Nanobody variants against Sm D2

The target was small nuclear ribonucleoprotein Sm D2 from Cyperoideae, and the binder was a 118-residue nanobody.

Target sequence: MEDDTNTKKEEEEFSTGPLSVLMMSVKNNTQVLINCRNNKKLLGRVRAFDRHCNMVLENVREMWTEVPKTGKGKKKALPVNKDRFISKMFLRGDSVIIVLRNPK

Starting design: QVQLVESGGGLVQAGGSLRLSCVVSGSILNIIQMGWYRQAPGKQRELVAAIGRDGYTAYVDSVKGRFTISKDNAKKTVYLQMNSLKPEDTADYFCNLIRGRGRVEEVWGQGTQVTVSS

Predicted structure:
């Protein structure tokens, strides 16, 4: 009978605290851009998260840049943008550097 | 055909300040994020600060309170104001942007060197 009170306190804490960017993504079904430690970026929607920034993401566009090796001495290789789609994934919070909201 | 050109790096004493600029050449439509990265010798490139389309900013812990990212859309320029500089801030600083309209792309500048002496 008291689970509703604890749930409301937790929602208020996440709505005003440092994790509010993740809560807003859950509530408004809006994208976030997540900058990860491996220099990959994830553009997706937060389905669930915890206080350690572990999260379940949906409809994710993963992005990174590669510099191809050319084998020729005088020409510099141009960076190549890569991406892939991931329908659902788990992300460990310790991989997260910066999260930005991507509002409409 | 978007290009980024950084400027404003240099030599500064510890405790000093520098302001980096990054000018975007080409269209700024559909930018999701602009940011600053840095790379010290022998280390991997690391994110420092980012600014979103609506002006929302975020920083890594090591620079919070000391660095400020901002932008001027009319000038197509993003800035990094660096205060209370430490020798540990010595690095090549790179401007970065992410944009998309269908395919998402990432663009890098060529960098500007910041050296902080003790």
């Amino acid at each position: 009978m008291e689970d509703d009170t604890n749930t409301k306190k937790e929602e208020e804490e996440f709505s005003t605290g440092p994790l509010s960017v993740l809560m807003m993504s859950v509530k408004n079904n809006t994208q976030v851009l997540i900058n990860c430690r491996n220099n990959k970026k994830l553009l997706g929607r937060v389905r669930a998260f915890d206080r350690h920034c572990n999260m379940v993401l949906e409809n994710v566009r993963e992005m990174w840049t590669e510099v191809p090796k050319t084998g020729k001495g005088k020409k510099k290789a141009l960076p190549v943008n890569k991406d892939r789609f991931i329908s659902k994934m788990f992300l460990r919070g310790d991989s997260v550097i910066i999260v930005l909201r991507n509002p409409k | 055909q978007v290009q980024l050109v950084e400027s404003g790096g240099g030599l500064v004493q510890a405790g000093g300040s520098l302001r980096l600029s990054c000018v975007v050449s080409g269209s700024i439509l559909n930018i999701i994020q602009m940011g600053w990265y840095r790379q010290a010798p022998g280390k991997q490139r690391e994110l420092v600060a980012a600014i979103g389309r609506d002006g929302y900013t975020a920083y890594v812990d090591s620079v919070k309170g000391r660095f400020t990212i901002s932008k001027d859309n009319a000038k197509k320029t993003v800035y990094l104001q660096m205060n209370s500089l430490k020798p540990e801030d010595t690095a090549d600083y790179f401007c970065n942007l992410i944009r998309g309209r269908g395919r998402v792309e990432e663009v890098w500048g060529q960098g500007t060197q910041v050296t902080v002496s003790s």

The starting design lay mainly against the target's strands. Its CDR1 met target Leu33, Asn35 and Leu100, while CDR2 covered target Ile98, Leu100, Arg101 and Pro103. CDR3 rested on target Met63 and formed salt bridges with target Lys41 and Asp83. The framework added hydrogen bonds to target Asn39 and Lys41 and contact with target Ile97 and Ile98.

All structures and changes in binding described here were computed, and none was measured. Residues are numbered sequentially along each chain, not by an antibody scheme. Every swap was made in the binder, and each variant was compared with its parent, the best design up to that point.

Variant 1 combined I32P, I51D, D54E and Y59L. Binder Ile32 had rested on target Leu33, and binder Asp54 had paired with target Arg101 and touched Pro103. Binder Ile51 and Tyr59 had only grazed target Leu100 and Ile98, respectively. The variant was a poorer predicted binder and could not be placed reliably on the target. Proline may have distorted CDR1, or Asp51 put a charge in nonpolar surroundings, but no swap could be singled out.

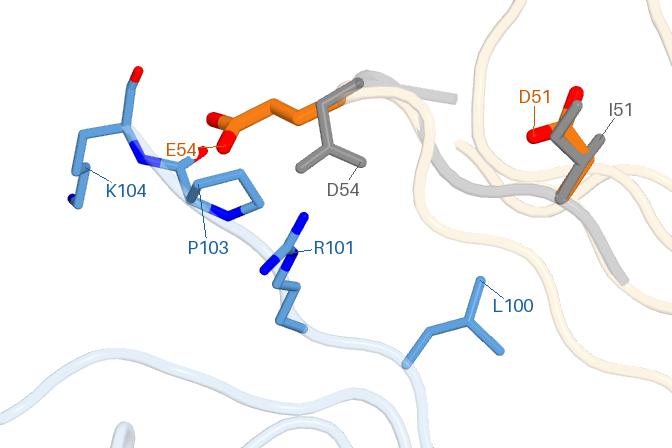
D54E and I51D on the parent's pose near target Leu100, Arg101 and Pro103, with old side chains gray, new ones orange and target residues blue. These views use one predicted model apiece and draw its polar contacts as dashes; some don't hold up in repeat predictions, and the text doesn't count them.

Variant 2 carried I32F alone, enlarging the side chain that lay against target Leu33. It was a poorer predicted binder, with no dependable pose. A rigid aromatic ring may have fitted the space less well than branched isoleucine.

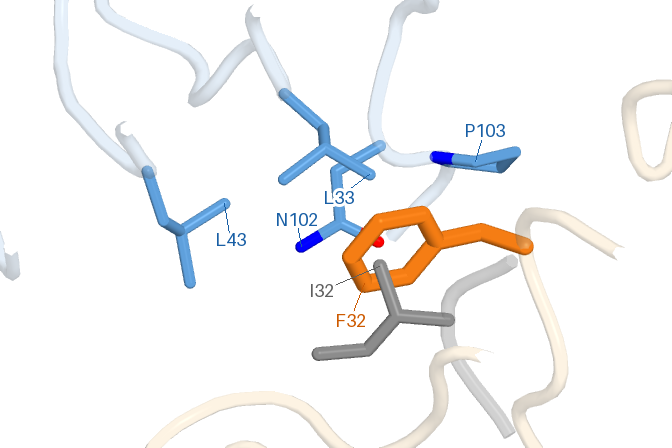
I32F with target Leu33, Leu43, Asn102 and Pro103.

Variant 3 combined D54G, A58L, I98F and E106K. Binder Asp54 had met target Arg101 and Pro103, binder Ala58 target Ile98, and binder Ile98 target Lys41 and Met63. Binder Glu106 had formed a salt bridge with target Lys41 and hydrogen bonds with Thr65 and Asn81. The result was a poorer predicted binder whose placement was uncertain. Removing both acids and setting a lysine beside target Lys41 were plausible liabilities, though inseparable from the added bulk.

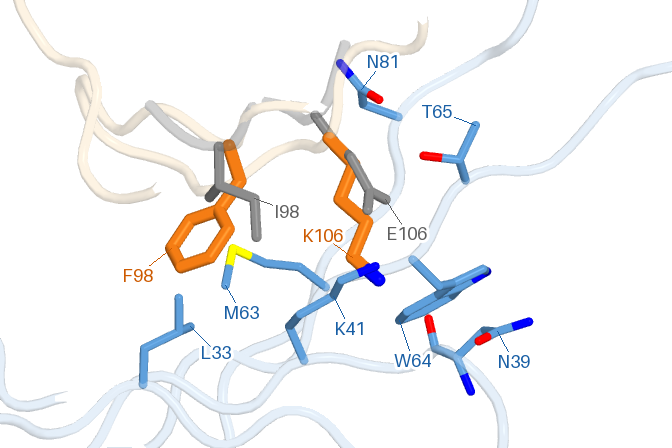
E106K and I98F on the parent's pose near target Lys41, Met63, Thr65 and Asn81.

Variant 4, R103I, replaced the arginine that paired with target Asp83. This gave a poorer predicted binder and no trustworthy model of the complex. Isoleucine cannot form a salt bridge, so the loss of that pairing was the likely cause.

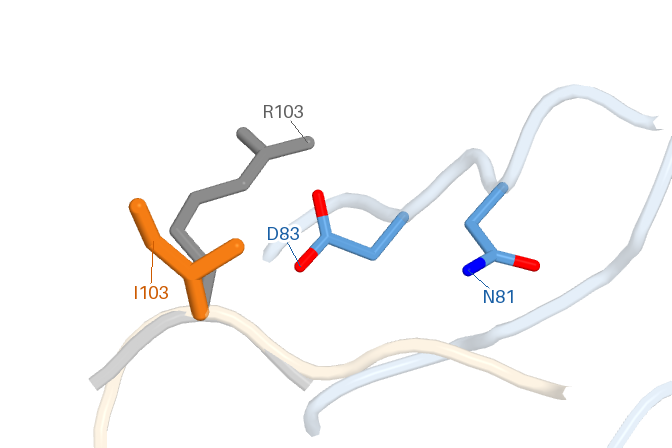
R103I on the parent's pose beside target Asn81 and Asp83.

Variant 5, I51L, changed a residue that only brushed target Leu100. It was neither a better nor a poorer predicted binder, and the parent was kept. Leucine made the same marginal contact, while binder Asp54 lost touch with target Pro103. A nonpolar residue of equal size apparently mattered little here.

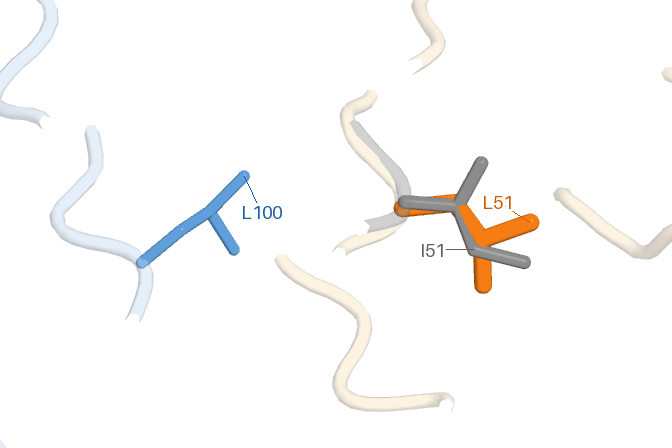
I51L beside target Leu100.

Variant 6, Y56K, replaced a CDR2 tyrosine that lay against target Leu100 and Arg101. It was a far better predicted binder and became the parent. The pose shifted, and binder Lys56 lay along target Ile98 and Leu100. Binder Gln39 and Arg45 reached target Val67, and binder Leu47 traded contact with target Ile98 for a backbone hydrogen bond to Asn39. Binder Asp54 left target Arg101 and Pro103. Lysine's flexible hydrocarbon stem may have allowed a better seating than the ring had.

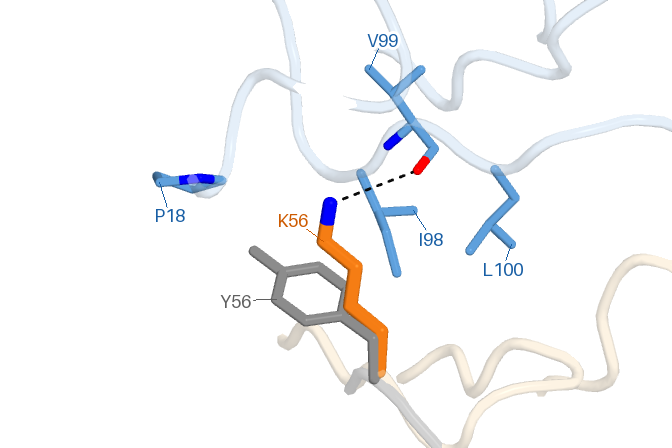
Y56K near target Ile98, Val99 and Leu100, with the earlier binder laid onto the variant's pose.

Variant 7, G100L, added a side chain where glycine had just reached target Asn102. A far poorer predicted binder resulted. The leucine only skimmed target Gln31, Leu43 and Asn102, and the pose moved. Binder Asp54 regained its salt bridge with target Arg101, but the framework lost target Val67. In this parent, the extra bulk seemed to displace the binder without finding a snug site.

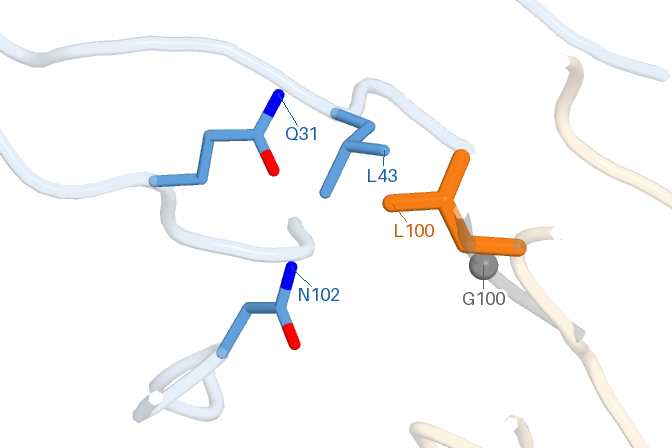
G100L near target Gln31, Leu43 and Asn102, with the earlier binder laid onto the variant's pose.

Variant 8, I32V, shortened a side chain that now touched target Leu33, Leu100 and Asn102. The variant was a far poorer predicted binder. Valine reached only target Leu33, and the framework contacts with target Val67 disappeared. Together with variant 2, this suggested a close size requirement at position 32.

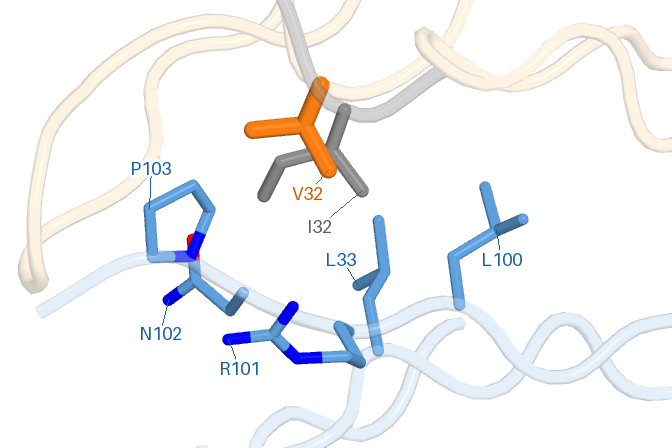
I32V with target Leu33, Leu100 and Asn102.

Variant 9, V104I, lengthened a residue that touched target Leu43 and hydrogen-bonded through its backbone to target Arg61. It proved a far poorer predicted binder. Isoleucine kept target Leu43 and reached Met63, but the backbone bond was lost, as was another between binder Arg101 and target Asn102. The extra carbon may have pushed this parent's CDR3 out of position.

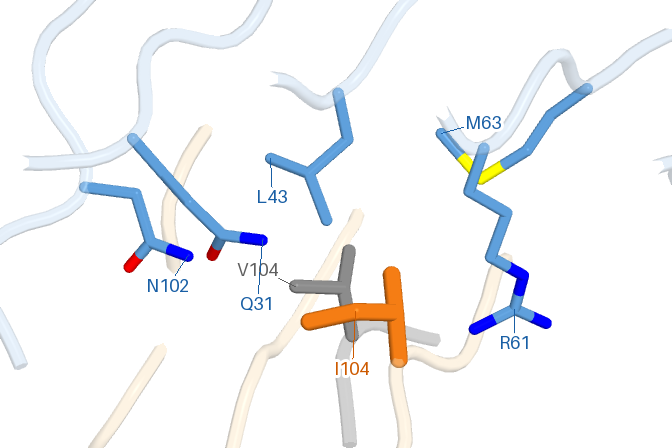
V104I with target Leu43, Arg61 and Met63.

Variant 10, A58Y, put a large ring where alanine had met target Ile97 and Ile98. This made a poorer predicted binder. Tyrosine touched only target Ile97, the framework left target Val67, and the backbone bond to target Asn39 passed from binder Leu47 to Arg45. The ring probably did not fit the seating this parent had adopted.

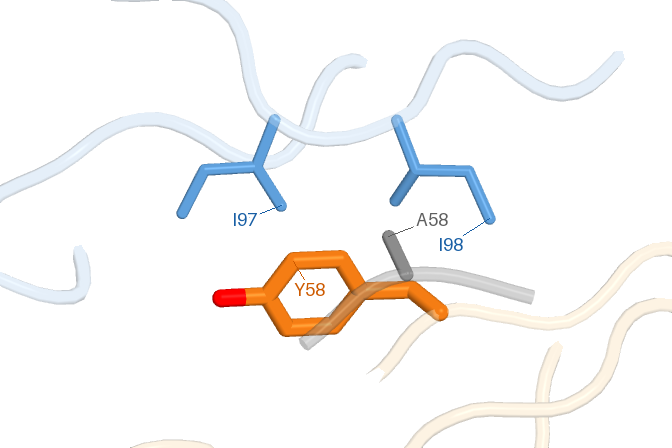
A58Y beside target Ile97 and Ile98.

Variant 11, V104E, introduced an acid in place of the valine that met target Leu43 and Arg61. It was a far poorer predicted binder, for which no reliable pose emerged. Although the arginine offered a possible partner, a charge beside the leucine was probably too costly.

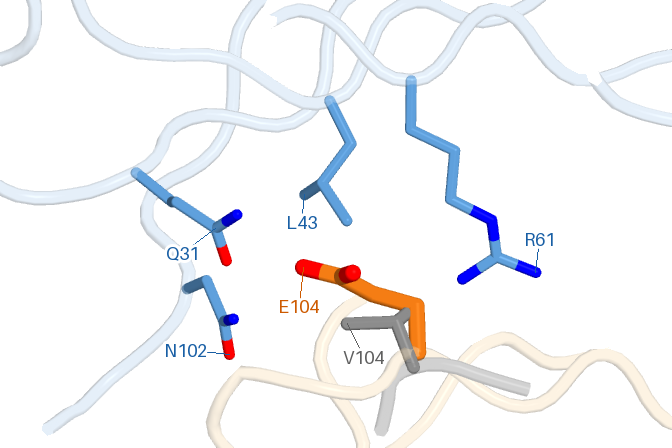
V104E on the parent's pose near target Gln31, Leu43 and Arg61.

Variant 12, A58F, again replaced the alanine facing target Ile97 and Ile98. The outcome was a far poorer predicted binder. Phenylalanine touched both isoleucines, yet the framework contacts changed as they had with tyrosine. This again suggested crowding in this parent, although the contacts did not explain why phenylalanine fared worse.

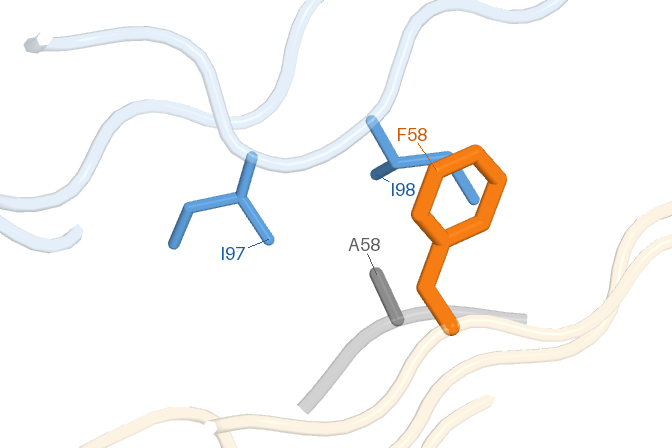
A58F beside target Ile97 and Ile98.

Variant 13, E106G, removed the side chain that lay along target Lys41 and paired with its charge, at a position also backbone-bonded to target Asn81. The variant was a far poorer predicted binder and had no convincing placement. Loss of the salt bridge, perhaps with a looser backbone, was the likely reason.

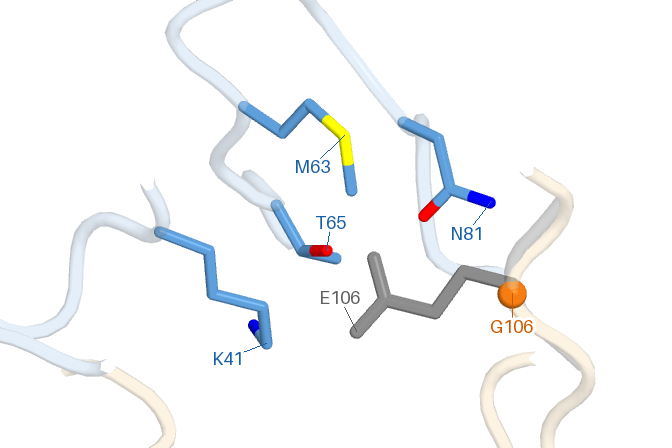
E106G on the parent's pose near target Lys41, Thr65 and Asn81.

Variant 14 combined G52A, A58Y, I98L and G100L. Binder Gly52 and Gly100 had grazed target Leu100 and Asn102, respectively. Binder Ala58 had met target Ile97 and Ile98, and binder Ile98 target Leu33 and Lys41. This was a better predicted binder, and all four swaps passed into the new parent. In a shifted pose, binder Tyr58 lay against target Ile98 and Leu100, binder Leu98 against target Lys41, and binder Leu100 against target Pro103. Binder Ala52 still only grazed target Leu100, while binder Arg53 gained a hydrogen bond to the backbone of target Lys104. A58Y and G100L had each been unfavorable alone, so the swaps seemed to depend on one another.

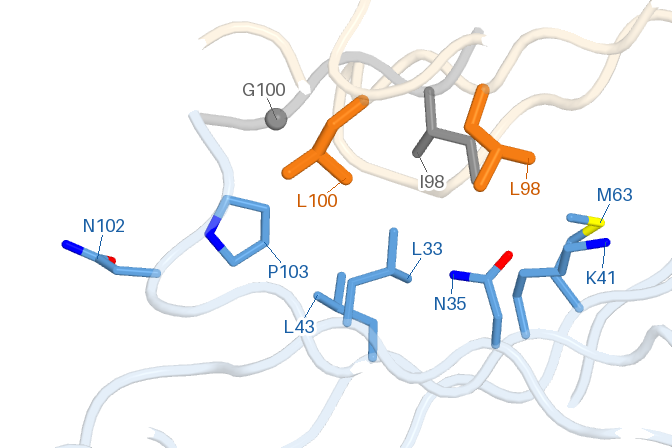
I98L and G100L with target Leu33, Lys41, Met63 and Pro103.

Variant 15 repeated V104I in the new parent, where valine touched target Leu43 and Met63. As a predicted binder it was about level with the parent, which was retained. Isoleucine kept those contacts and added target Leu33. Unlike in variant 9, there was no backbone bond to target Arg61 to lose, which may explain the tolerance.

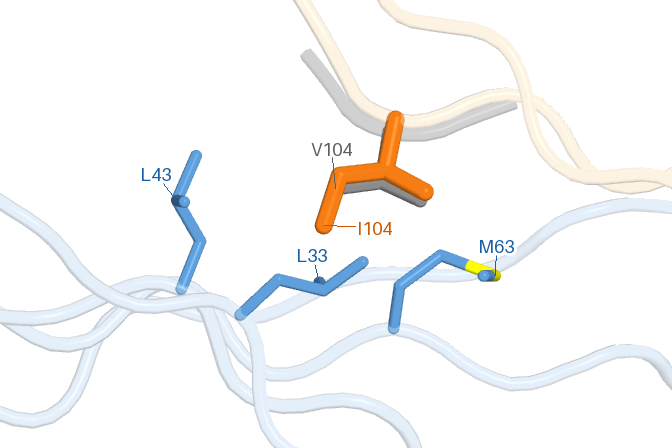
V104I with target Leu33, Leu43 and Met63.

Variant 16, L98I, reversed the swap at the leucine lying against target Lys41. It was a far poorer predicted binder. Isoleucine regained target Leu33, and binder Trp108 reached target Thr65 and Pro79. However, binder Arg53 lost its bond to target Lys104, and binder Leu100 slid from target Pro103 to Asn102. The reversal showed that binder Leu98 mattered in this combination, perhaps because branching farther from the backbone let CDR3 settle differently.

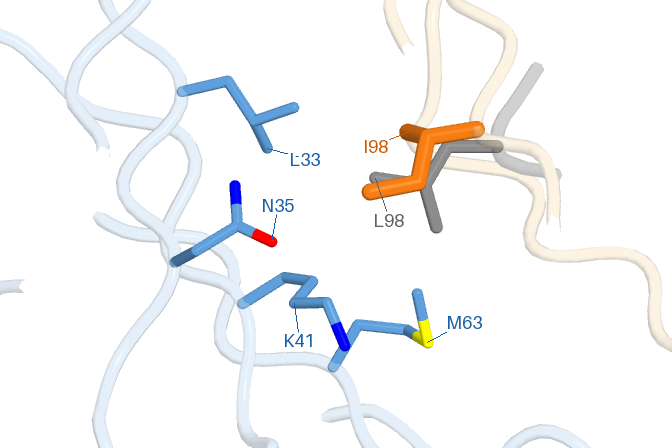
L98I with target Leu33, Asn35, Lys41 and Met63.

Variant 17, N30S, changed a CDR1 residue with no consistent target contact. It was an essentially unchanged predicted binder, and the parent stayed. Serine also made no lasting contact, consistent with an exchange of small polar residues outside this parent's interface.

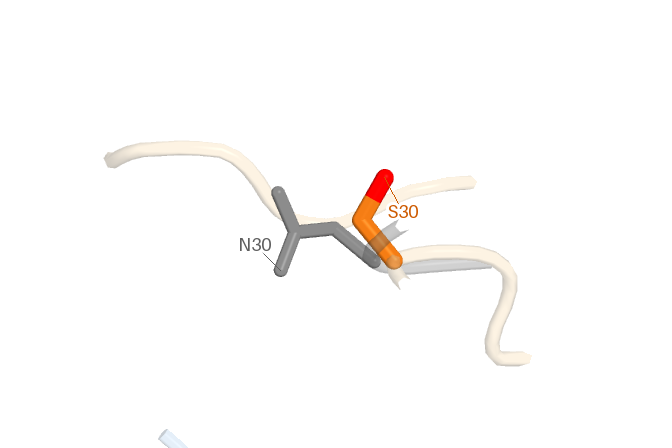
N30S, with no target residue close enough to be drawn.

Variant 18, R99I, replaced a CDR3 arginine that had no regular partner on the target. The variant was a better predicted binder, and the swap was kept. Isoleucine did not engage the target either, but its neighbors rearranged. Binder Leu100 moved from target Pro103 to Lys104, binder Arg103 lay against target Arg61, and binder Val104 recovered its backbone bond to that arginine while leaving target Leu43. The effect was probably indirect, through loop shape or the removal of positive charge near a basic surface.

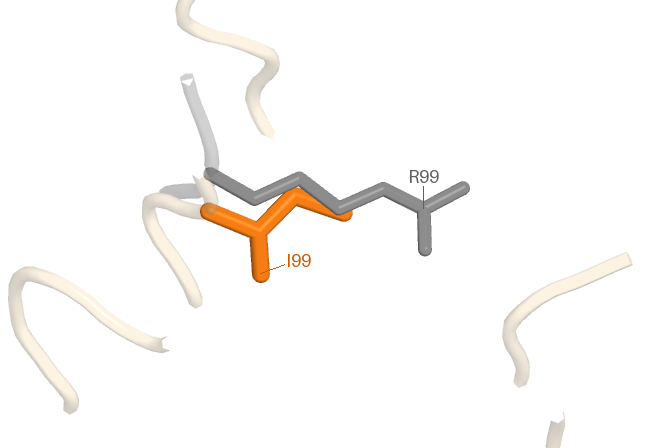
R99I, with no target residue close enough to be drawn.

Variant 18 was the best design overall, carrying G52A, Y56K, A58Y, I98L, R99I and G100L. It was a far better predicted binder than the start, and its interface was modelled with confidence.

Final design: QVQLVESGGGLVQAGGSLRLSCVVSGSILNIIQMGWYRQAPGKQRELVAAIARDGKTYYVDSVKGRFTISKDNAKKTVYLQMNSLKPEDTADYFCNLLILRGRVEEVWGQGTQVTVSS

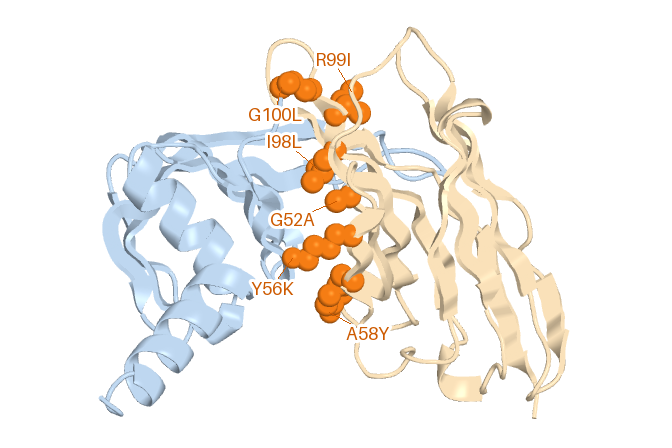
The whole final complex, with the target pale blue, the binder pale orange and the side chains that differ from the start as orange spheres.

For this target, the predictions favored charged anchors around closely fitted nonpolar contacts. The anchors were an acid at binder position 106 for target Lys41 and an arginine at 103 for target Asp83. Binder Gln33, Tyr37 and Trp108 supplied hydrogen bonds to target Asn35, Lys41 and Thr65, although they were never varied. Binder Asn30 and Arg53 bonded to the backbone of target Lys104 in the final model.

Among nonpolar residues, the predictions favored isoleucine at binder position 32 against target Leu33, valine at 104 near target Met63, and leucine at 98 against target Lys41. Binder Tyr58, beside target Ile97 and Ile98, and binder Leu100, near the target's C-terminus, were favorable only as part of a combination. Lysine was preferred to tyrosine at binder position 56, and isoleucine to arginine at 99, though neither was among the final model's contacts. The predictions argued against removing either charged anchor, resizing position 32, placing an acid at 104, or adding bulk at 58 or 100 without accompanying swaps.